# Editing a minibinder against a Paenibacillus GIY-YIG domain-containing protein

The target, a GIY-YIG domain-containing protein from Paenibacillus, has this sequence: MNPEDIGQRYIYVIQLENENVYVGQTPYLAKRLDEHKRGKASKWSKIHKYEYLIDRYDAGICTSVQAEILENETVLKNMKERGWRKVRGGHLSAIEEKEILRVMIKYRDKYKIDKDYFDVLVNELDDDMKIELSRYIQ

The starting design is an 83-residue helical minibinder: MKKEEAEKIIKEMKEKLEKIYKKSEGSKNFISIYIEYDDAIQDLDQFFEEGDLEDDNKEILLKLFDEAEEKKKVILKKVKKAQ

Here is the predicted structure of the unmutated complex.
């Protein structure tokens, strides 16, 4: 843990157009939401316009690494609830569907993706991707 | 909120940030100062959310925000050097 990186942090979940969702973390929530409203905070919220704040979570005084862990957990929770195609954030921010699937399959253990949800993701792969990612599927 | 009232509050917040930052120029307790400075930046964020600011004042507050974030980095470098 690096003490100089300790500070107040928030995890947030925002509704974007067409049922898309973005999950992020920030020390300054209102400023960060304004950046999303202007399309200047992430590629996902630039492509899919900001609509409103769904949830906010007070992470307390913590490190950036601690906030990233909570952020990624929140991304996966929202993917399970709303569909993985619709949600981006944290380390799971790749825009393209094939790329985000590749990240989740390759790094299942890092993101602690449970078996049932992992099987859902594997079933979304086309044949070429199943070949490419075969060593991670077993 | 009225324009003049918001300008007064922003000026007071700026003065508070300057006072805390000045402590970092002469102090050895940089972690405590870093946290205190960040708490003051949290006040800017709360005001940005709650103040119902007109665009002119919102821009002024965002500029103060940017300046404060840069000074926070300076304090952070002092924290790292002290370790």
């Amino acid at each position: 843990m690096n003490p100089e990186d300790i500070g107040q942090r928030y995890i947030y979940v925002i509704q974007l157009e067409n049922e898309n969702v973005y999950v992020g973390q920030t020390p300054y929530l209102a400023k960060r939401l304004d950046e999303h409203k202007r399309g200047k905070a992430s590629k996902w919220s630039k492509i899919h316009k900001y609509e409103y704040l769904i949830d906010r979570y007070d992470a307390g005084i913590c490190t950036s690494v601690q906030a990233e862990i909570l952020e990624n957990e929140t991304v996966l929770k929202n993917m399970k609830e709303r569909g993985w195609r619709k949600v981006r954030g944290g380390h799971l921010s790749a825009i393209e569907e094939k790329e985000i699937l590749r990240v989740m399959i390759k790094y299942r253990d890092k993101y602690k993706i449970d078996k049932d949800y992992f099987d859902v993701l594997v079933n979304e792969l086309d044949d070429d991707m199943k070949i490419e990612l075969s060593r991670y599927i077993q | 909120m009225k324009k003049e009232e918001a300008e007064k509050i922003i000026k007071e917040m700026k003065e508070k940030l300057e006072k805390i930052y000045k402590k970092s120029e002469g102090s050895k307790n940089f972690i405590s100062i870093y946290i205190e400075y960040d708490d003051a930046i949290q006040d800017l964020d709360q005001f940005f959310e709650e103040g119902d600011l007109e665009d002119d004042n919102k821009e002024i507050l965002l500029k103060l925000f940017d300046e404060a974030e840069e000074k926070k980095k300076v304090i952070l470098k002092k924290v790292k050097k002290a370790q």

The site on the target combines helical residues (L29, A30, K31, D34 and R38), strand residues (I6, Q8 and Y10) and loop residues (N2, E4, D5, P27 and Y28). The binder faces it with helices 2 and 3. Binder residues from both helices surround the target's Y28 and K31, while the far end of helix 3 reaches the target's E4.

All structures and binding effects here are model predictions, and experiments might show something different. Each variant carries one edit and is compared with the reference, the best design up to that point. The starting design is the first reference.

## L to W at position 76

With W in place of L at position 76, predicted affinity rises. The binder's L76, toward the end of helix 3, touches only E4 of the target. Tryptophan keeps that contact and extends to the target's N2 and D5. These loop residues are polar, but their backbone and side-chain carbons still offer a surface to cover, and a broad indole ring probably covers it better than leucine can. The edit is carried forward, and this variant becomes the reference.

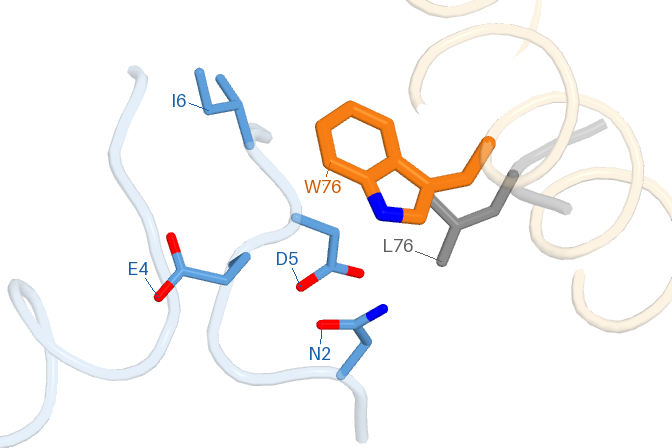
L to W at position 76 beside the target's N2, E4, D5 and I6, with the old side chain in gray, the new one in orange and target residues in blue. Throughout, dashed lines are the polar contacts of just the one model drawn; the discussion ignores those that don't recur across predictions.

## Y to L at position 34

Changing Y to L at position 34, in helix 2, is expected to hurt binding. In the reference, the binder's Y34 forms a hydrogen bond with the backbone of the target's I6. Leucine is shorter, lacks a hydroxyl and makes no lasting contact with the target, so the lost bond is the likely cost. A salt bridge appears elsewhere, between the binder's E59 and the target's R38, but the variant still trails the reference and Y34 stays.

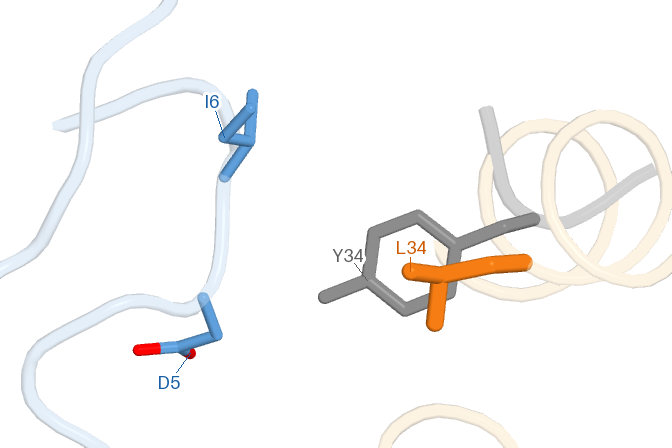
Y to L at position 34, shown with the target's D5 and I6.

## D to Y at position 66

The variant with D to Y at position 66 ranks worse. The binder's D66, in helix 3, forms a salt bridge with the target's K31. Tyrosine gives this up and hydrogen bonds to the target's E35 instead, while the bridge from binder E59 to target R38 appears again. The exchange suggests that a negative charge beside K31 is worth more than a neutral hydrogen bond to a different partner. D66 is retained.

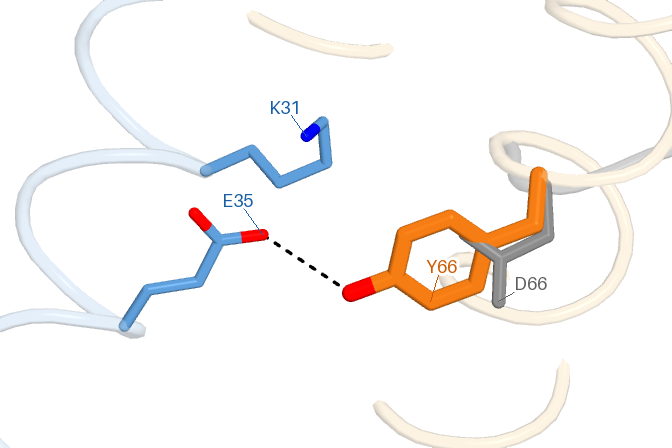
D to Y at position 66, with K31 and E35 of the target.

## L to E at position 62

Predicted affinity falls sharply when L becomes E at position 62. The binder's L62, in helix 3, lies against the target's K31, whose long hydrocarbon stem suits a nonpolar neighbor. Glutamate loses this packing. It forms a salt bridge with the target's R38, but also brings its negative charge near that of the target's D34.

The effects spread: the binder's K58 gains a bridge to target D34, and the binder's E69 loses its bridge to target K31. Repulsion and the disturbance around K31 plausibly outweigh the new pairings, a reminder that adding salt bridges need not improve an interface. The reference keeps L62.

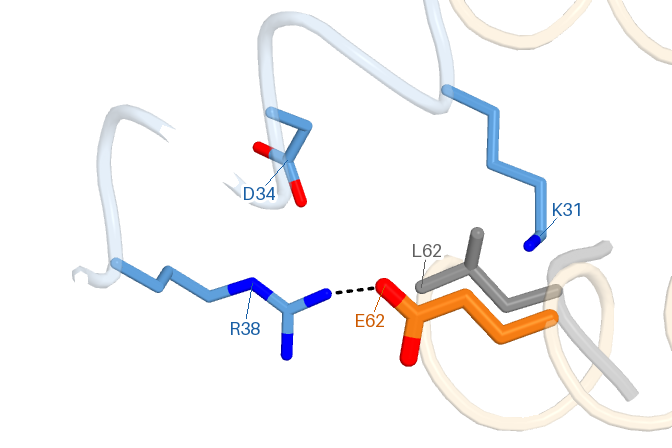
L to E at position 62 among the target's K31, D34 and R38.

## D to S at position 45

The edit D to S at position 45 gives a variant that is far inferior by the score. The binder's D45, in helix 2, rests against the target's Y28 and A30 and hydrogen bonds to the backbone of L29, A30 and K31. These residues begin a target helix, where backbone NH groups lack their usual partners and a carboxylate can serve as a cap.

Serine, shorter and uncharged, only grazes this stretch, and the loss of the cap probably explains the drop. New contacts from binder E59 to target R38 and from binder W76 to target I6 do not make up for it. D45 remains.

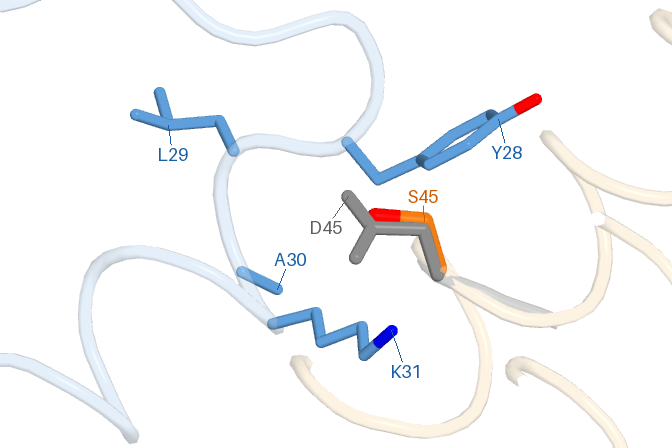
D to S at position 45, next to the target's Y28, L29, A30 and K31.

## K to R at position 80

Replacing K with R at position 80 leaves predicted affinity about the same. In the reference, the binder's K80, at the end of helix 3, only brushes the target's N2 and E4. Arginine forms a salt bridge with E4, and the binder's W76 gains contact with the target's I6. A charge pair at the rim of an interface competes with water and restrains flexible side chains, which may be why it brings no clear gain. The edit is not carried forward.

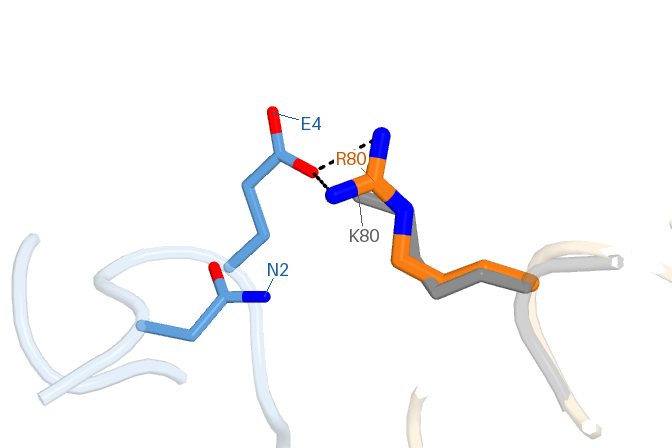
K to R at position 80, shown with N2 and E4 of the target.

## Q to I at position 42

With Q changed to I at position 42, the design ranks much worse. The binder's Q42, in helix 2, lies against the target's Q8 and Y28 and hydrogen bonds to the backbone of P27. Isoleucine retains only the Y28 contact. It branches close to the backbone and has no amide, so it offers neither the reach nor the hydrogen bonding of glutamine. Nonpolar contact with Y28 alone appears insufficient here, and Q42 stays.

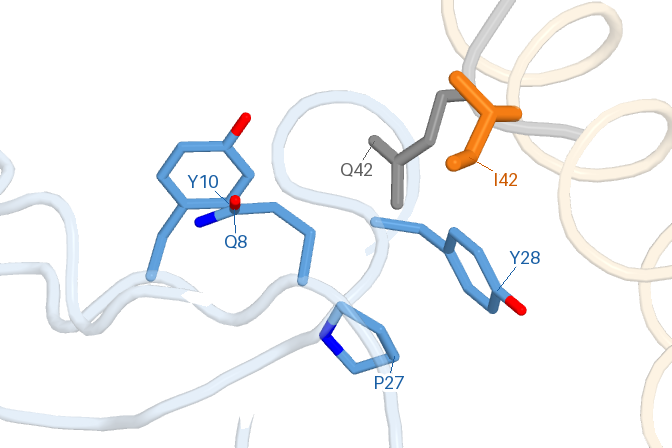
Q to I at position 42, with the target's Q8, Y10, P27 and Y28.

## E to K at position 69

Exchanging E for K at position 69 is expected to hurt binding badly. The binder's E69, in helix 3, both touches the target's Y28 and forms a salt bridge with its K31. Lysine still touches Y28, but places a positive charge beside that of K31. Since the packing survives, the likely cause is the switch from attraction to repulsion. The reference keeps E69.

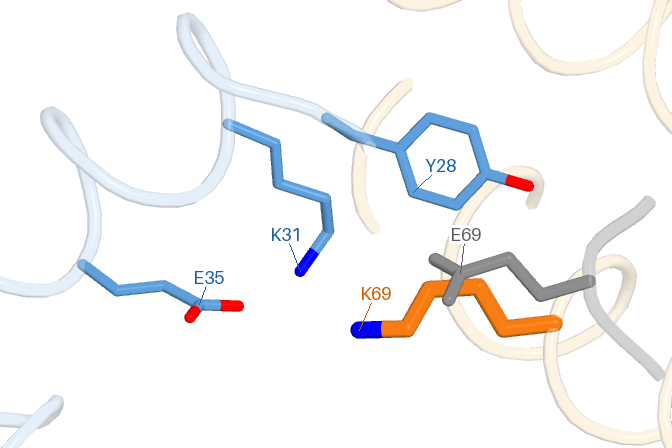
E to K at position 69 near the target's Y28, K31 and E35.

## I to V at position 41

Predicted affinity falls with the edit I to V at position 41. Both side chains, projecting from helix 2 of the binder, meet the target's Y28, so the contacts alone do not explain the result. Valine is one carbon smaller and may fit less snugly against the aromatic ring or within the binder itself. I41 is retained.

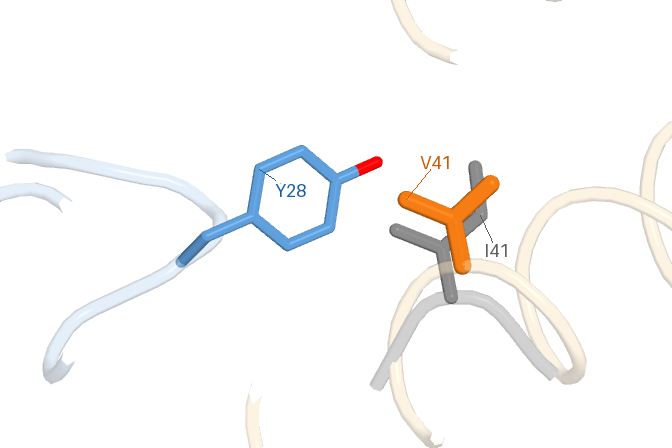
I to V at position 41 beside the target's Y28.

## D to M at position 38

The variant carrying D to M at position 38 is inferior by the score. The binder's D38, in helix 2, hydrogen bonds to the target's Y28, whereas methionine loses that bond and settles against the target's G7.

Helix 3 contacts also shift. The binder's E69 now hydrogen bonds to target Y28, its K72 pairs with target D5, and its W76 reaches target I6, but both D66 and E69 of the binder lose their salt bridges to target K31. D38 may therefore help hold the wider polar network in register, although the local and distant losses cannot be separated. The edit is discarded.

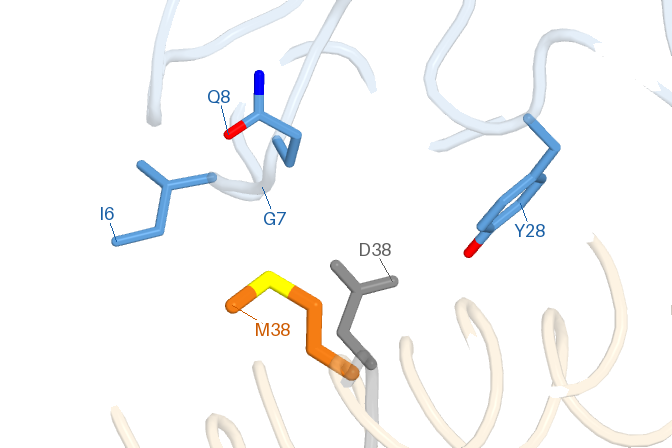
D to M at position 38, with I6, G7, Q8 and Y28 of the target.

## F to W at position 48

Going from F to W at position 48 makes the design rank worse. The binder's F48, in helix 2, covers the target's A30, K31 and D34. Tryptophan keeps A30 and D34 but loses K31, and the neighboring binder residue E49 comes away from A30. The larger ring seems to fit poorly against this face of the target helix: greater bulk here yields less contact. F48 stays.

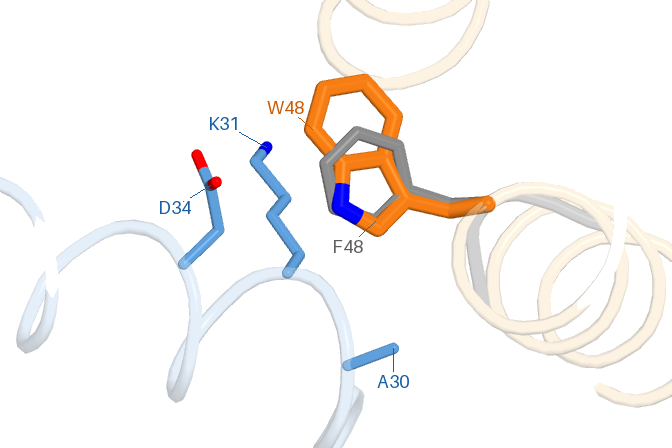
F to W at position 48, shown with the target's A30, K31 and D34.

## K to V at position 72

The edit K to V at position 72 is expected to hurt binding. The binder's K72 reaches from helix 3 to hydrogen bond with the target's Y28. Valine is short and nonpolar, and has no persistent contact with the target. The missing bond is the simplest explanation, though valine's low preference for helices could contribute. The reference keeps K72.

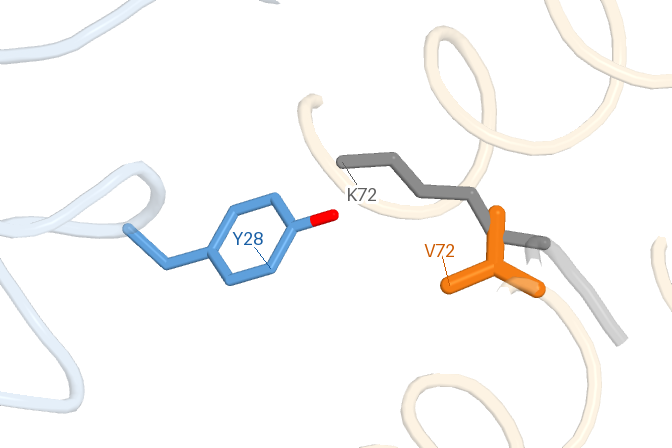
K to V at position 72, with Y28 of the target.

## E to Y at position 69

When E becomes Y at position 69, predicted affinity falls. Like the binder's original glutamate, tyrosine lies against the target's Y28, but it cannot form the salt bridge to K31. The bridge from binder E59 to target R38 appears without rescuing the variant.

The two edits at this position agree. Removing the negative charge carries a penalty, and reversing it carries a larger one, as expected if pairing with the target's K31 matters. E69 is retained.

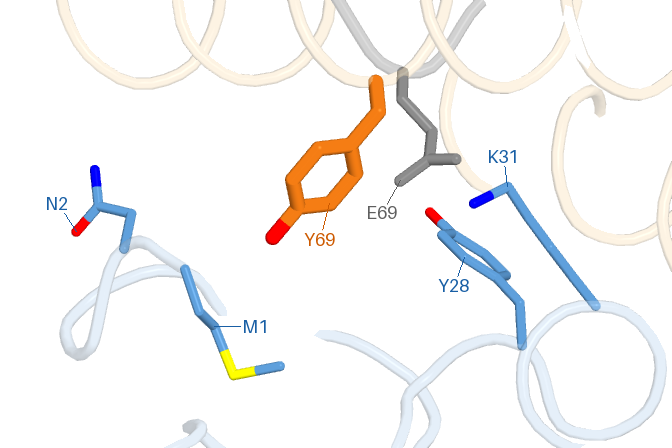
E to Y at position 69, drawn with the target's M1, N2, Y28 and K31.

## F to M at position 65

The variant with F to M at position 65 is superior by the score. Both phenylalanine and methionine, on helix 3 of the binder, lie against the target's Y28 and K31, so no change of partner explains the gain. Flexible methionine may adapt to the space between the tyrosine ring and the lysine stem more readily than a rigid ring does.

The binder's E59 also bridges to target R38, and its W76 contacts target I6. Both contacts have appeared in variants that ranked worse, so neither guarantees an improvement. M65 is carried forward with W76 in the new reference.

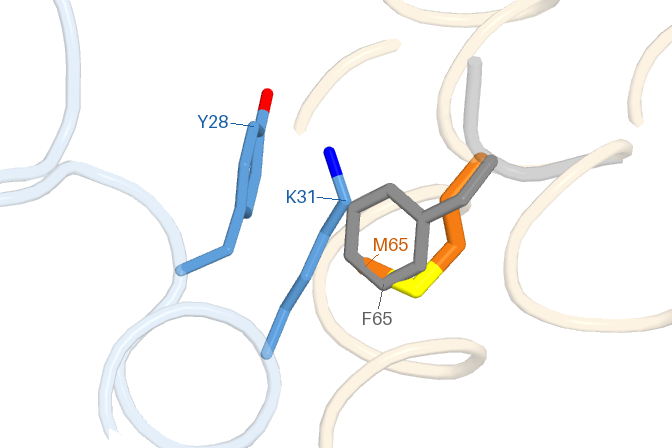
F to M at position 65, next to the target's Y28 and K31.

## F to L at position 48

With F changed to L at position 48, the design ranks about level with the reference. Leucine keeps the contacts with the target's A30 and K31 but loses D34. The binder's K58 gains a salt bridge to target D34 while nearing the positive charge of target R38, and the binder's E49 loses contact with target A30.

Tryptophan at position 48 also cost that E49 contact, so this loss alone is unlikely to explain its poorer result. Staying against the target's K31, as phenylalanine and leucine both do, may matter more than having an aromatic ring. With no clear gain, F48 remains.

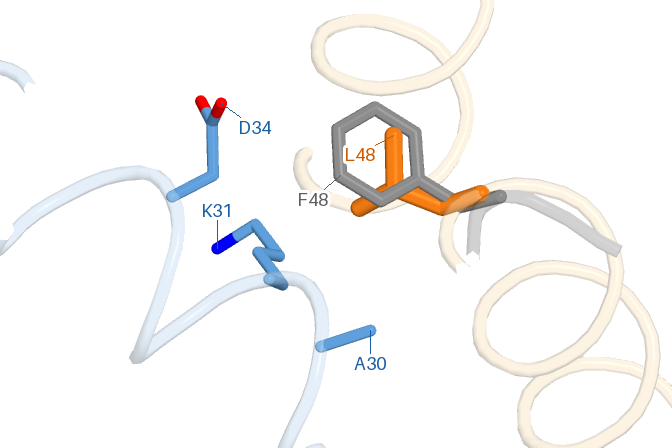
F to L at position 48, with A30, K31 and D34 of the target.

## D to N at position 45

Predicted affinity falls with D to N at position 45. Asparagine, close to aspartate in shape, preserves the packing with the target's Y28 and A30 and the hydrogen bonds to the backbone of A30 and K31. It loses the bond to L29, along with the negative charge. Elsewhere, the binder's Q42 leaves target Q8, and the binder's D66 comes near the similarly charged target E35.

The penalty is milder than with serine, although the references differ. This fits the capping interpretation: asparagine supplies part of the cap, and serine almost none. D45 stays.

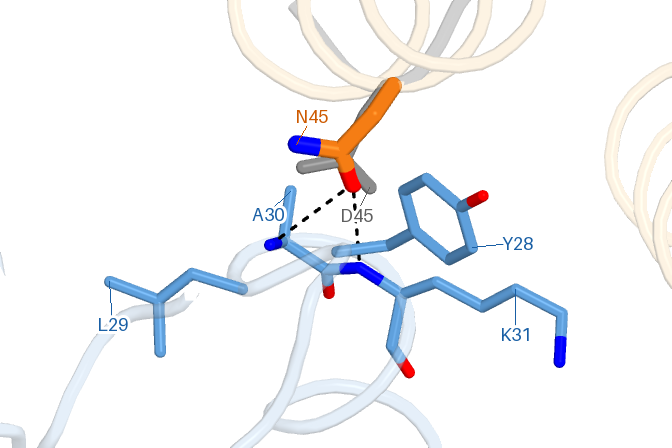
D to N at position 45 beside the target's Y28, L29, A30 and K31.

## M to H at position 13

The edit M to H at position 13 is expected to make little difference to binding. This position lies in helix 1 of the binder, and neither side chain maintains contact with the target. A neutral result is consistent with a position outside the interface, though it says little about the binder's own stability. The reference is unchanged.

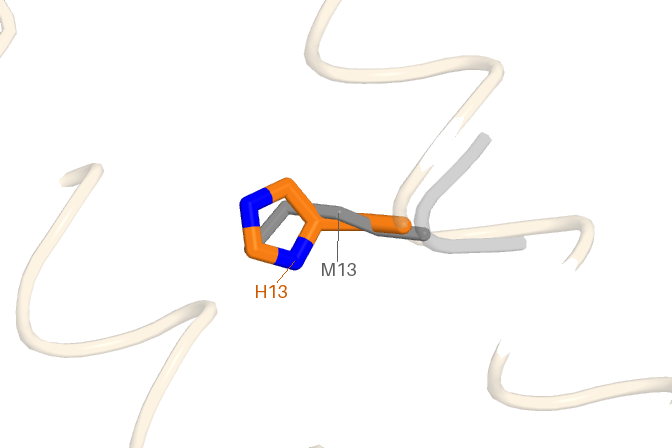
M to H at position 13, with no target residue near enough to be drawn.

## The design with L to W at position 76 and F to M at position 65

The best design overall carries these two edits, ranks better than the starting design and has a confidently predicted interface.

Its sequence is: MKKEEAEKIIKEMKEKLEKIYKKSEGSKNFISIYIEYDDAIQDLDQFFEEGDLEDDNKEILLKLMDEAEEKKKVIWKKVKKAQ

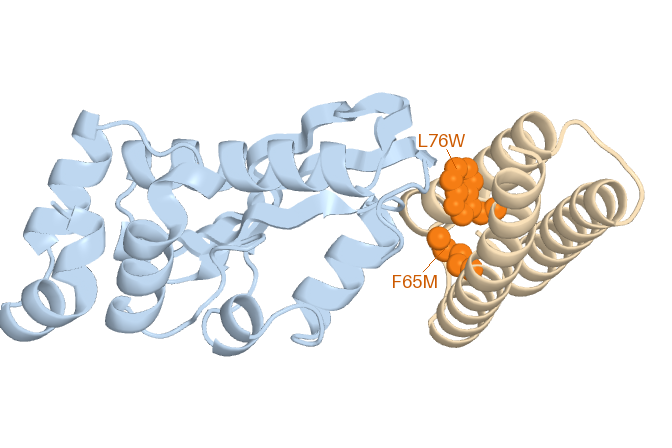
The whole final complex, with the target in pale blue, the binder in pale orange and the side chains that differ from the start as orange spheres.

## What the target asks of a binder

The predictions favor a binder organized around the target's Y28 and the start of the helix that follows it. On binder helix 2, they favor aspartate at 45 to cap that helix, glutamine at 42 to reach the backbone of target P27, and tyrosine at 34 to reach the backbone of target I6. The target's Y28 is best served by close nonpolar packing from binder I41 and M65, together with hydrogen bonds from binder D38 and K72.

The target's K31 calls for two kinds of chemistry: acidic residues at binder positions 66 and 69 for its charge, and nonpolar residues at 48, 62 and 65 for its stem. Phenylalanine and leucine are comparable at 48, and methionine is preferred to phenylalanine at 65. At binder position 76, the predictions favor a broad tryptophan over the target's N-terminal segment around E4. Binder positions 13 and 80 tolerate the edits tried without benefiting.

The largest predicted penalties come from shrinking binder D45 to serine, replacing Q42 with isoleucine, putting a positive charge at 69 and putting a negative charge at 62. Tryptophan at 48 and valine at 41 or 72 are also disfavored. Throughout, the predictions favor preserving the backbone hydrogen bonds and the contacts around the target's Y28 and K31 over trading them for salt bridges at the rim.